The target is an MmcQ/YjbR family DNA-binding protein from Bacillota.

Target sequence: MLDAKSTWKGDIMTYEEVSDYCMAKTGAFVDTPFGPFPICYKVRNRIFLEWYPEGKLTLRCEPVLADYYRRSYPGVVIVGYHCPDRQKPYKNTVYLDRGLEERLIWDMIDISYEEAVKRLTKQDRNKLLDLERKELGL

Starting minibinder: MELLEGIDATDFVKQFLDKLAMNGFIPESQLTDDIEESVAVLIEAYGNPEVREKFENYIEYYKEDEEDEE

Computed backbone of the complex, before any changes:
């Protein structure tokens, strides 16, 4: 059942692919605050991606869009896994092995990073902008 | 002024125990909806220095974005 004539499951994005994508973002670093899992990608004091066992990512998302994704992709995008109740409207968990296009998942990671940056103080955002300009040679 | 009244103690404790179980610090069979049982599990686990370090990290994690509402 692996030929082009059948419904083909998308390839599972690997930890290395996700990690490389996260680490390319300005100011990103990795932390494991609770043990080996989740693996957390952070900008300043904000988490923008949590990697869980079994190919799950928890990502920030504005509540209206978060609800839209959950309704659009039932069983594939769910409310934030193992997060505090007050955070659940702002968090989705995405299963990497349940048929979402990679492009959509990359977009969701971009959205999550931007949401994390929006929650930084003005001072931290300015430091991040300065770092980005330096990296771009501006 | 009761700085702690905004915290759902049951949610706070349960979410931390979920993280401990995920990482093998406690058996999943100890996860419970009963707050008194959950606190007892936490107290016993807290004897482990690694758990104490994770708890400090969890306080920051649990309160993330509360600062943003200011």
């Amino acid at each position: 059942m692996l030929d082009a004539k059948s419904t083909w499951k998308g390839d599972i994005m690997t930890y290395e692919e996700v990690s490389d994508y996260c680490m390319a973002k300005t100011g990103a670093f990795v932390d494991t605050p609770f043990g080996p899992f989740p693996i957390c990608y952070k900008v300043r004091n904000r988490i923008f991606l949590e990697w869980y066992p079994e190919g799950k990512l928890t990502l920030r998302c504005e509540p209206v869009l978060a609800d839209y994704y959950r309704r659009s992709y039932p069983g594939v995008v769910i409310v934030g896994y193992h997060c505090p109740d007050r955070q659940k409207p702002y968090k989705n968990t995405v299963y990497l092995d349940r048929g979402l296009e990679e492009r959509l998942i990359w977009d969701m990671i971009d959205i999550s990073y931007e949401e994390a940056v929006k929650r930084l103080t003005k001072q931290d955002r300015n430091k991040l902008l300065d770092l980005e300009r330096k990296e771009l040679g501006l | 002024m009761e700085l702690l009244e905004g915290i759902d103690a049951t949610d706070f404790v349960k979410q931390f125990l979920d993280k401990l179980a995920m990482n093998g610090f406690i058996p999943e069979s100890q996860l419970t909806d009963d707050i008194e049982e959950s606190v007892a599990v936490l107290i016993e686990a807290y004897g482990n220095p690694e758990v104490r370090e994770k708890f400090e990290n969890y306080i920051e994690y649990y309160k993330e974005d509360e600062e943003d509402e200011e």

All structures and outcomes here are computed predictions about the binding interface, not measurements.

Round 1. The binder's Asp18 hydrogen-bonds to target His82, and its Tyr58 rests on target Phe34. Are aspartate 18 to asparagine and tyrosine 58 to glutamate tolerated without loss of affinity?

Result: No, predicted affinity is lost, and the starting sequence remains the working design. Asn18 touches target His82 without the hydrogen bond. Glu58 still meets target Phe34, but a carboxylate is probably a poor partner for that nonpolar ring.

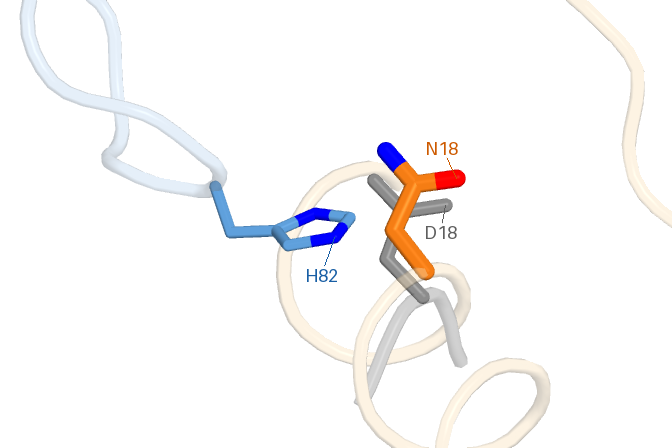
Aspartate 18 to asparagine beside target His82, with the old side chain gray, the new one orange and target residues blue. In every panel, a dashed line is a polar contact in that particular model; the text follows the consensus of the predictions, so the two can differ.

Round 2. Binder Asp8 lies near the like-charged target Asp85, while binder Glu64 forms a salt bridge with target Arg60 and contacts Arg46, Ile47 and Arg86. Might aspartate 8 to threonine and glutamate 64 to threonine make this a weaker binder?

Result: Yes, far weaker by prediction, and both are dropped. The binder can no longer be placed reliably, so there are no contacts to explain the loss.

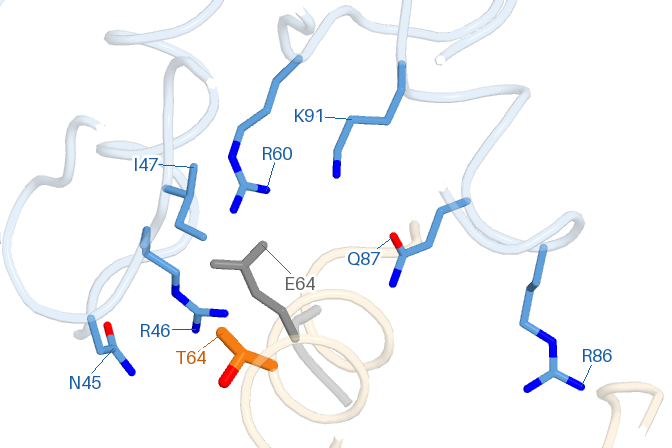
Glutamate 64 to threonine, near target Arg46, Ile47, Arg60 and Arg86.

Round 3. Binder Lys54 lies against target Phe34, and binder Glu64 pairs with target Arg60. Do lysine 54 to methionine and glutamate 64 to glutamine weaken binding?

Result: No, predicted binding is about unchanged, and the working design stays. Met54 covers target Phe34 and Gly35. Gln64 gives up the salt bridge but stays against target Arg46 and hydrogen-bonds to the Asn45 backbone, suggesting that position 64 can do without a charge.

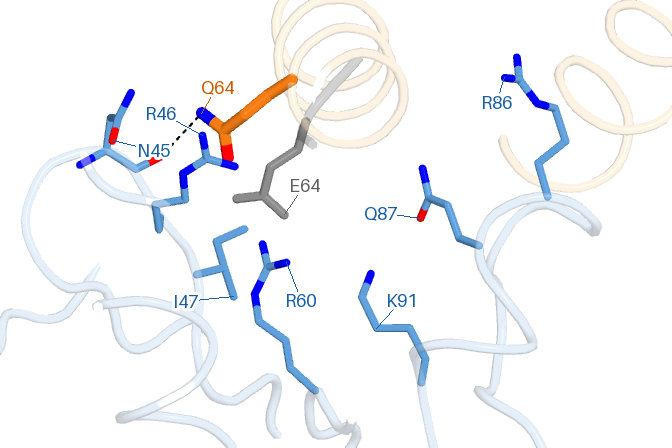
Glutamate 64 to glutamine, near target Asn45, Arg46 and Arg60.

Round 4. Binder Asp11 touches target Pro84 and Asp85, binder Lys54 and Asn57 meet target Phe34, and binder Glu64 pairs with target Arg60. Would aspartate 11 to tyrosine, lysine 54 to arginine, asparagine 57 to aspartate and glutamate 64 to tyrosine improve, impair or maintain binding?

Result: They are predicted to impair it greatly, and none is kept. No dependable bound arrangement emerges, and the damage cannot be traced to one substitution.

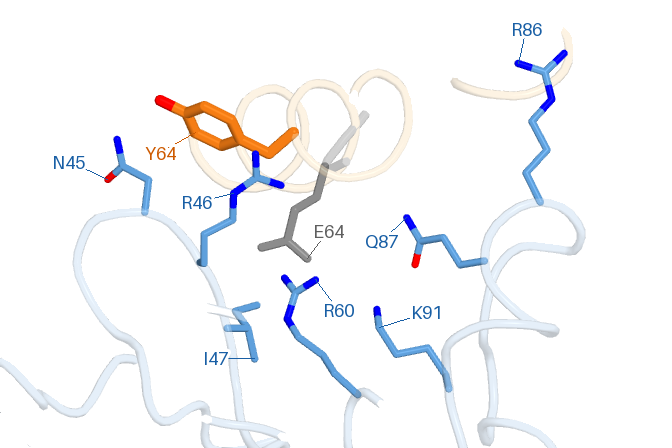
Glutamate 64 to tyrosine, near target Arg46, Ile47 and Arg60.

Round 5. Binder Asn23 sits along the target loop from Phe34 to Phe37, hydrogen-bonding to its backbone, while binder Glu67 grazes target Arg46. With asparagine 23 to tryptophan and glutamate 67 to histidine, does the binder hold on more tightly?

Result: Seemingly not; its predicted grip loosens drastically, its placement becomes uncertain, and the pair is discarded. A bulky tryptophan may not fit where a small amide bonds to the loop, though it is not tested alone.

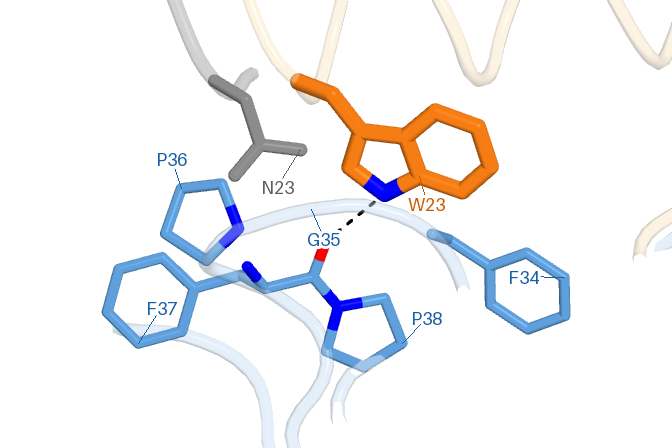
Asparagine 23 to tryptophan, beside the target loop from Phe34 to Pro38.

Round 6. Binder Glu28 makes no lasting contact. The binder's Asn57 bonds to the backbone of target Pro33, its Tyr62 rests on target Pro84, and its Glu66 pairs with target Arg86. Are glutamate 28 to proline, asparagine 57 to lysine, tyrosine 62 to phenylalanine and glutamate 66 to aspartate tolerated?

Result: No, computed affinity falls, and the set is left behind. Phe62 and Asp66 keep those partners, but Lys57 loses both the backbone bond and contact with target Phe34, a plausible cost. The bond from position 62 to target Arg86 also disappears.

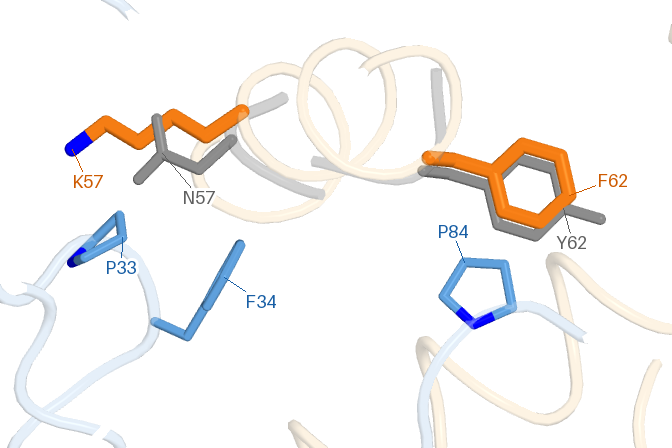
Tyrosine 62 to phenylalanine and asparagine 57 to lysine, with target Pro33, Phe34 and Pro84.

Round 7. Binder Tyr61 touches target Phe34, Ile47 and Pro84, and binder Glu64 pairs with target Arg60. Might tyrosine 61 to glutamine and glutamate 64 to leucine give a weaker binder?

Result: Not weaker, just about equivalent in prediction, so the working design stands. Gln61 still reaches target Phe34 and Ile47 and bonds to the Asn45 backbone, while Leu64 lies against target Asn45 and Arg46. These contacts may offset the lost salt bridge.

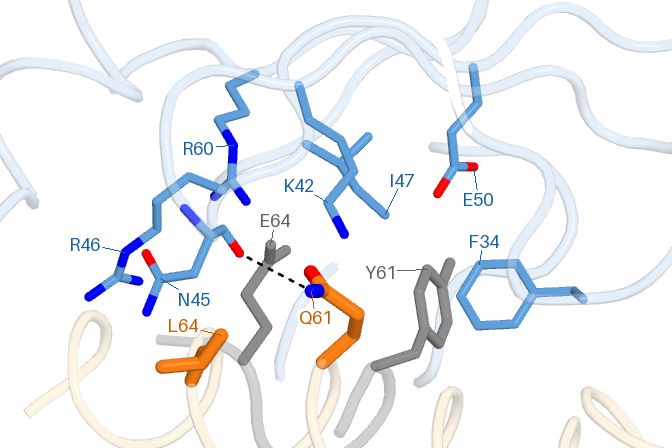
Tyrosine 61 to glutamine and glutamate 64 to leucine, with target Phe34, Asn45, Arg46 and Ile47.

Round 8. Binder Lys19 and Lys54 both lean on target Phe34, and the former also bonds to the backbone of target His82. Do lysine 19 to phenylalanine and lysine 54 to asparagine weaken binding?

Result: Yes, modelled binding is weaker, and neither is kept. Both new residues touch target Phe34, but the binder shifts and its Asp11 loses its hold on target Asp85. Making room for a rigid ring at position 19 may contribute.

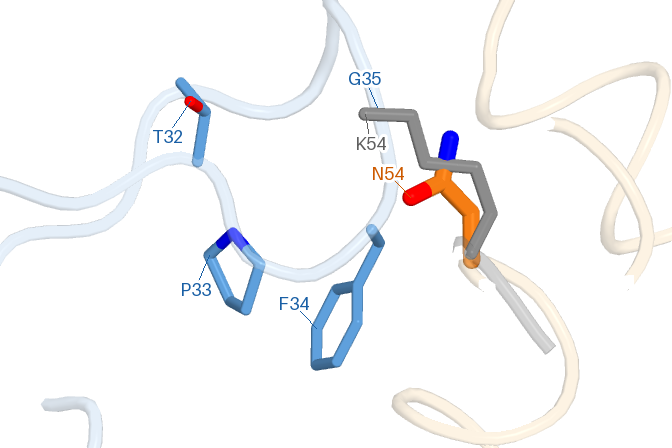
Lysine 54 to asparagine, beside target Thr32, Pro33, Phe34 and Gly35.

Round 9. Binder Lys19 contacts target Phe34 and His82, and binder Asp65 forms salt bridges with target Arg46 and Arg60. Would lysine 19 to isoleucine and aspartate 65 to glutamate improve, impair or maintain binding?

Result: They are predicted to improve it, and both enter the working design. Ile19 nestles against target Phe34 and His82. Glu65 keeps both salt bridges, adds another to target Lys91, and contacts Pro84 and Gln87. The longer acid probably reaches further into this basic cluster, while isoleucine offers the rings a nonpolar surface, but their contributions cannot be separated.

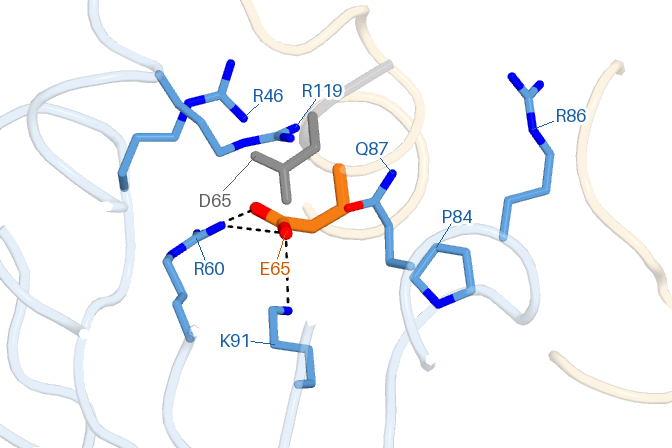
Aspartate 65 to glutamate, among target Arg46, Arg60, Pro84, Gln87 and Lys91.

Round 10. Binder Glu65 now bridges target Arg46, Arg60 and Lys91, and binder Glu66 pairs with target Arg86. With glutamate 65 to leucine and glutamate 66 to serine, does the binder hold on more tightly?

Result: Seemingly not; its modelled grip loosens, so both glutamates stay. Leu65 touches target Pro84 and Gln87, and Ser66 finds no stable partner. Losing the charge pairs likely outweighs a new one between binder Glu64 and target Arg46.

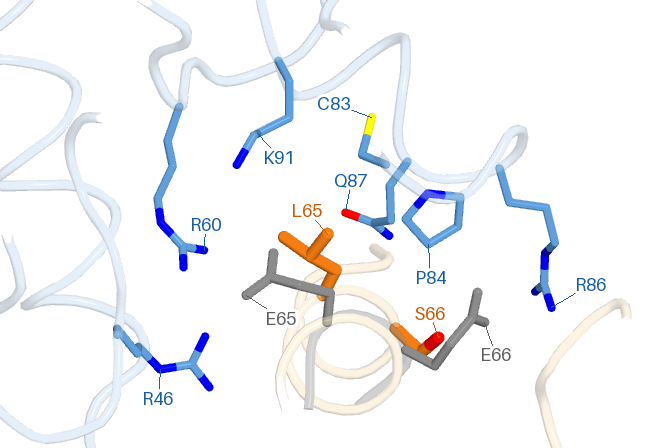
Glutamate 65 to leucine and glutamate 66 to serine, with target Arg46, Arg60, Arg86 and Lys91.

Round 11. Binder Met22 lies on target Phe37, Tyr52 and Pro53, and binder Tyr58 now bonds to the backbone of target His82. Binder Glu64 has a backbone bond with target Arg46, beside the salt bridges of binder Glu65. Are methionine 22 to leucine, tyrosine 58 to phenylalanine, glutamate 64 to aspartate and glutamate 65 to asparagine tolerated?

Result: No, predicted affinity drops, and none is adopted. Leu22 keeps the same neighbours, and Asp64 takes over salt bridges to target Arg46 and Arg60. That apparently fails to make up for a neutral Asn65 and for Phe58, which has no hydroxyl to bond with.

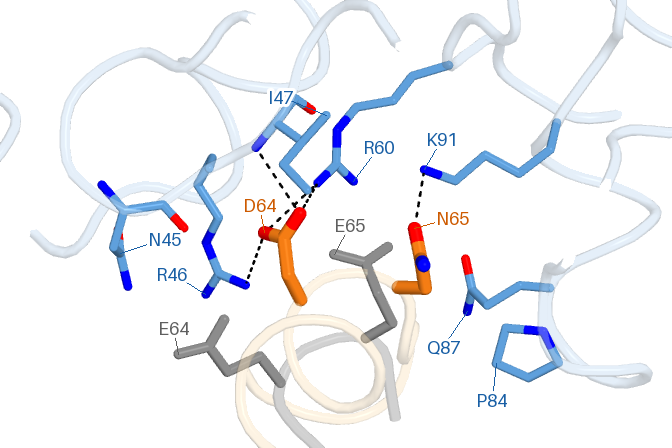
Glutamate 65 to asparagine and glutamate 64 to aspartate, with target Arg46, Ile47, Arg60 and Lys91.

Round 12. Binder Gln15 bonds to the target backbone at His82 and Cys83, binder Ile19 touches target Phe34 and His82, and binder Glu65 and Glu66 engage the basic cluster. Might glutamine 15 to asparagine, isoleucine 19 to tyrosine, glutamate 65 to aspartate and glutamate 66 to aspartate weaken the binder?

Result: Yes, it is predicted to be much weaker, and the set is rejected. Asn15 loses the backbone bonds and Asp65 its salt bridges, although Asp66 still pairs with target Arg86 and Tyr19 bonds to target Tyr52. Shorter reach is probably only part of the cause, since Asp65 does form salt bridges in the starting design.

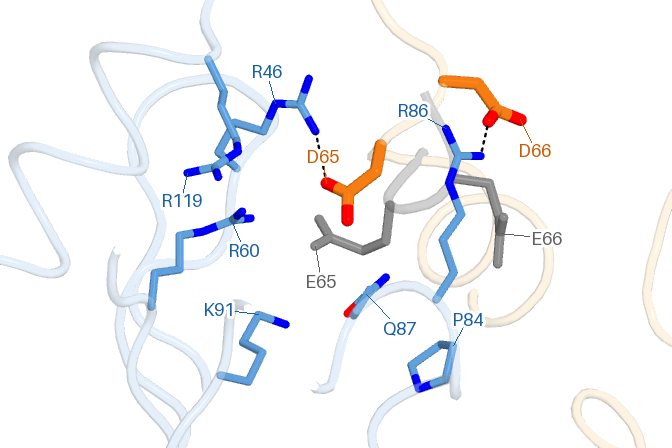
Glutamate 65 to aspartate and glutamate 66 to aspartate, with target Arg46, Arg60, Arg86 and Lys91.

Round 13. Binder Gln15 and Tyr58 both hydrogen-bond to the target backbone around His82. Do glutamine 15 to phenylalanine and tyrosine 58 to tryptophan weaken binding?

Result: Yes, computed binding is weaker, and the working design is unchanged. Both rings press against target His82, but the backbone bonds vanish. Bulk seems a poor replacement for well-placed polar groups here.

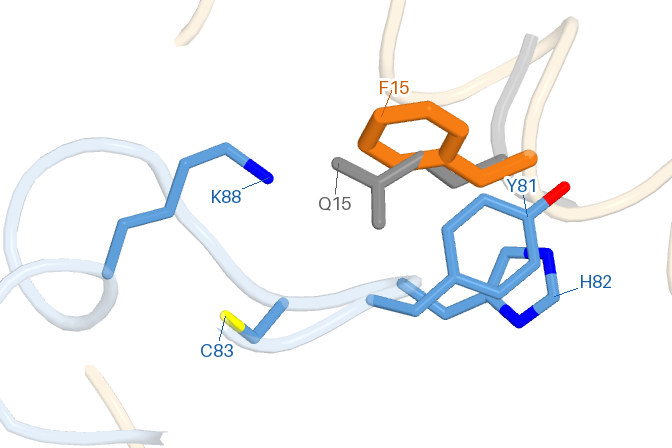
Glutamine 15 to phenylalanine, near target Tyr81, His82 and Cys83.

Round 14. Binder Tyr58 links target Phe34 and His82, while the binder's terminal Glu70 has no regular partner. Would tyrosine 58 to leucine and glutamate 70 to isoleucine improve, impair or maintain binding?

Result: They are expected to impair it and are set aside. Ile70 only brushes target Arg119. Leu58 still meets target Phe34 but cannot bond to the His82 backbone, which makes it the likelier cause.

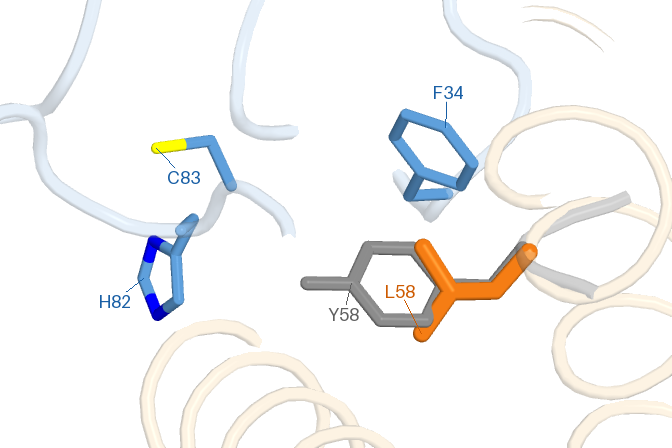
Tyrosine 58 to leucine, with target Phe34, His82 and Cys83.

Round 15. Binder Asp18 and Tyr58 bond to target His82, and binder Glu65 and Glu66 supply salt bridges to the basic cluster. Do aspartate 18 to glutamine, tyrosine 58 to glutamine, glutamate 65 to threonine and glutamate 66 to tyrosine tighten the hold?

Result: Seemingly not; the predicted hold slackens, and none carries forward. Gln18 skims target Tyr81, and Gln58 still bonds to target His82. Thr65 touches target Pro84 and Gln87, and Tyr66 lies on target Arg86, but the salt bridges are gone, probably the main cost.

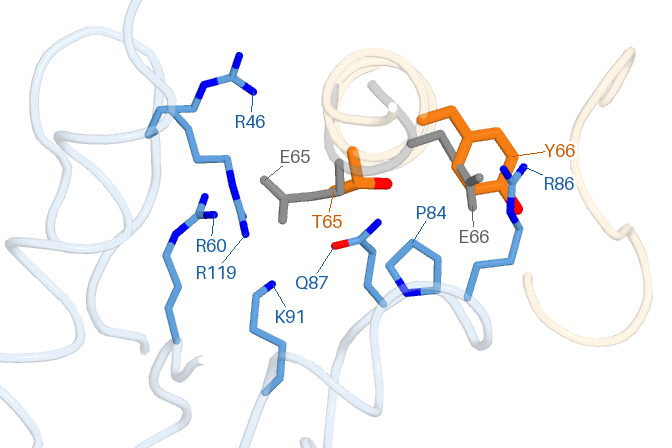
Glutamate 65 to threonine and glutamate 66 to tyrosine, with target Arg46, Arg60, Pro84 and Arg86.

Round 16. Binder Tyr62 rests on target Pro84, and binder Glu64 shares a backbone bond with target Arg46. Are tyrosine 62 to leucine and glutamate 64 to aspartate tolerated?

Result: No, modelled affinity is lost, and both are dropped. Those contacts survive, and Asp64 also touches target Asn45, but binder Glu65 and Glu66 come away from target Pro84. The helix may sit less snugly, though the contacts give no firm explanation.

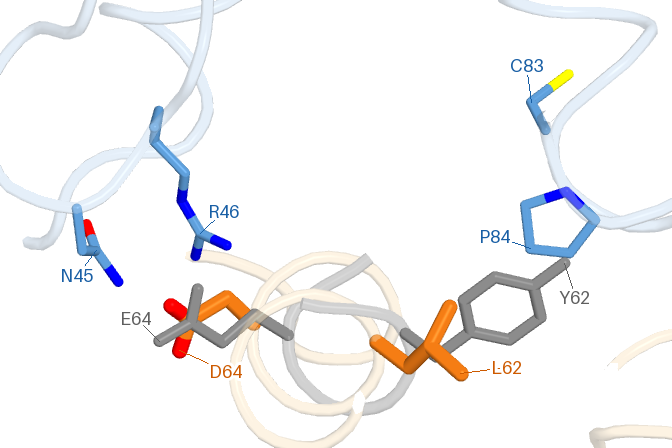
Glutamate 64 to aspartate and tyrosine 62 to leucine, with target Asn45, Arg46, Cys83 and Pro84.

Round 17. Binder Leu3 makes no consistent contact, and binder Asp18 hydrogen-bonds to target His82. Might leucine 3 to glutamine and aspartate 18 to glycine make a weaker binder?

Result: Not weaker; predicted to be stronger, in fact, and both join the working design. Gln3 remains unengaged and Gly18 hardly meets target His82, so their own contacts do not explain the gain. Removing a side chain may let the binder settle differently: its Phe12 and Tyr58 now reach target Pro84, and its Lys54 bonds to the backbone of target Thr32, although some other contacts lapse.

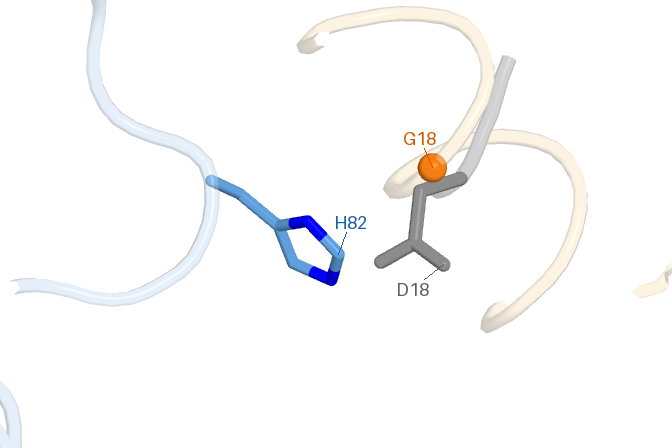
Aspartate 18 to glycine, beside target His82.

Round 18. Binder Glu5 has no lasting partner. The binder's Lys54 contacts target Thr32, Phe34 and Gly35, its Glu64 now bonds to target Asn45, and its Glu69 to target Tyr90. Do glutamate 5 to arginine, lysine 54 to methionine, glutamate 64 to leucine and glutamate 69 to leucine weaken binding?

Result: No, predicted binding is stronger, and all are kept. Arg5 stays unengaged. Met54 covers target Phe34 and Gly35, Leu64 lies on target Asn45 and Arg46, and Leu69 on target Arg86 and Tyr90. Nonpolar packing around the salt bridges of binder Glu65 may help. Met54 and Leu64 each appear earlier in pairs that change little, so neither can take the credit alone.

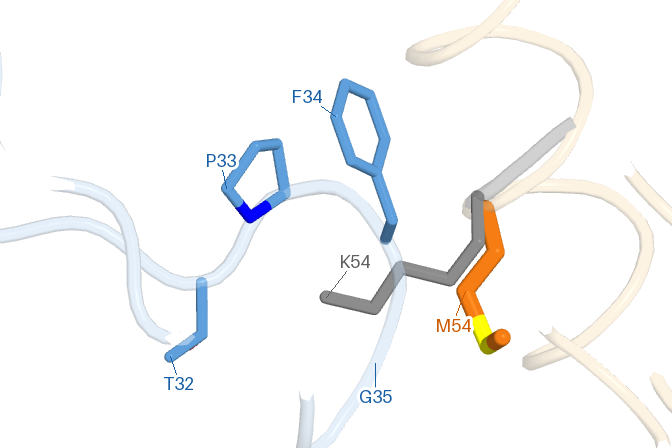
Lysine 54 to methionine, beside target Thr32, Pro33, Phe34 and Gly35.

The working design from round 18 is the best overall, with far better predicted binding than the start. It carries Gln3, Arg5, Gly18, Ile19, Met54, Leu64, Glu65 and Leu69.

Final sequence: MEQLRGIDATDFVKQFLGILAMNGFIPESQLTDDIEESVAVLIEAYGNPEVREMFENYIEYYKLEEEDLE

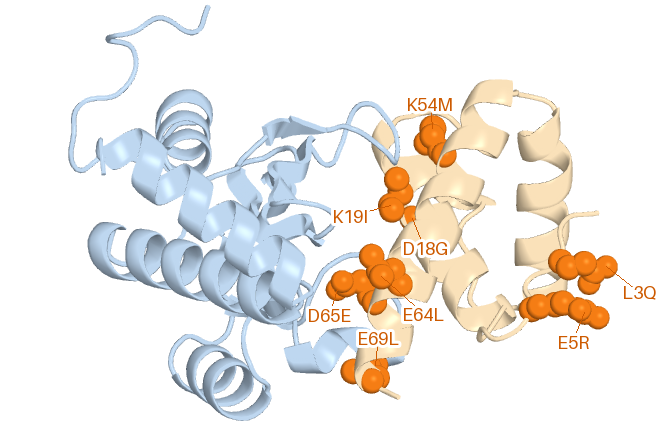
The final complex, with the target pale blue, the binder pale orange and side chains that differ from the start as orange spheres.

What does this target want from a binder?

The predictions favor acids facing its basic cluster. Binder Glu65 reaches target Arg46, Arg60, Lys91 and Arg119, supported by binder Asp68, while binder Glu66 pairs with target Arg86. Nearby binder positions 64 and 69 need no charge and accept leucine.

Around target Phe34 and Phe37, they favor nonpolar and aromatic surfaces, supplied by binder Ile19, Met22, Met54, Tyr58 and Tyr61. Binder Phe12 and Tyr62 do the same for target Pro84. They also favor polar groups that meet the target's backbone, as binder Asp11, Asn23, Asn57 and Tyr58 do. Binder position 15 fares best as glutamine, and position 18 can do without a side chain.

The predictions argue against neutralizing or shortening binder Glu65 and Glu66, replacing binder Tyr58, Tyr62 or Asn57, and placing large rings at binder positions 15, 19 or 23. Threonine, tyrosine and aspartate at binder position 64 also appear only in designs predicted to be weaker. Every round combines substitutions, so these are patterns across variants rather than isolated effects.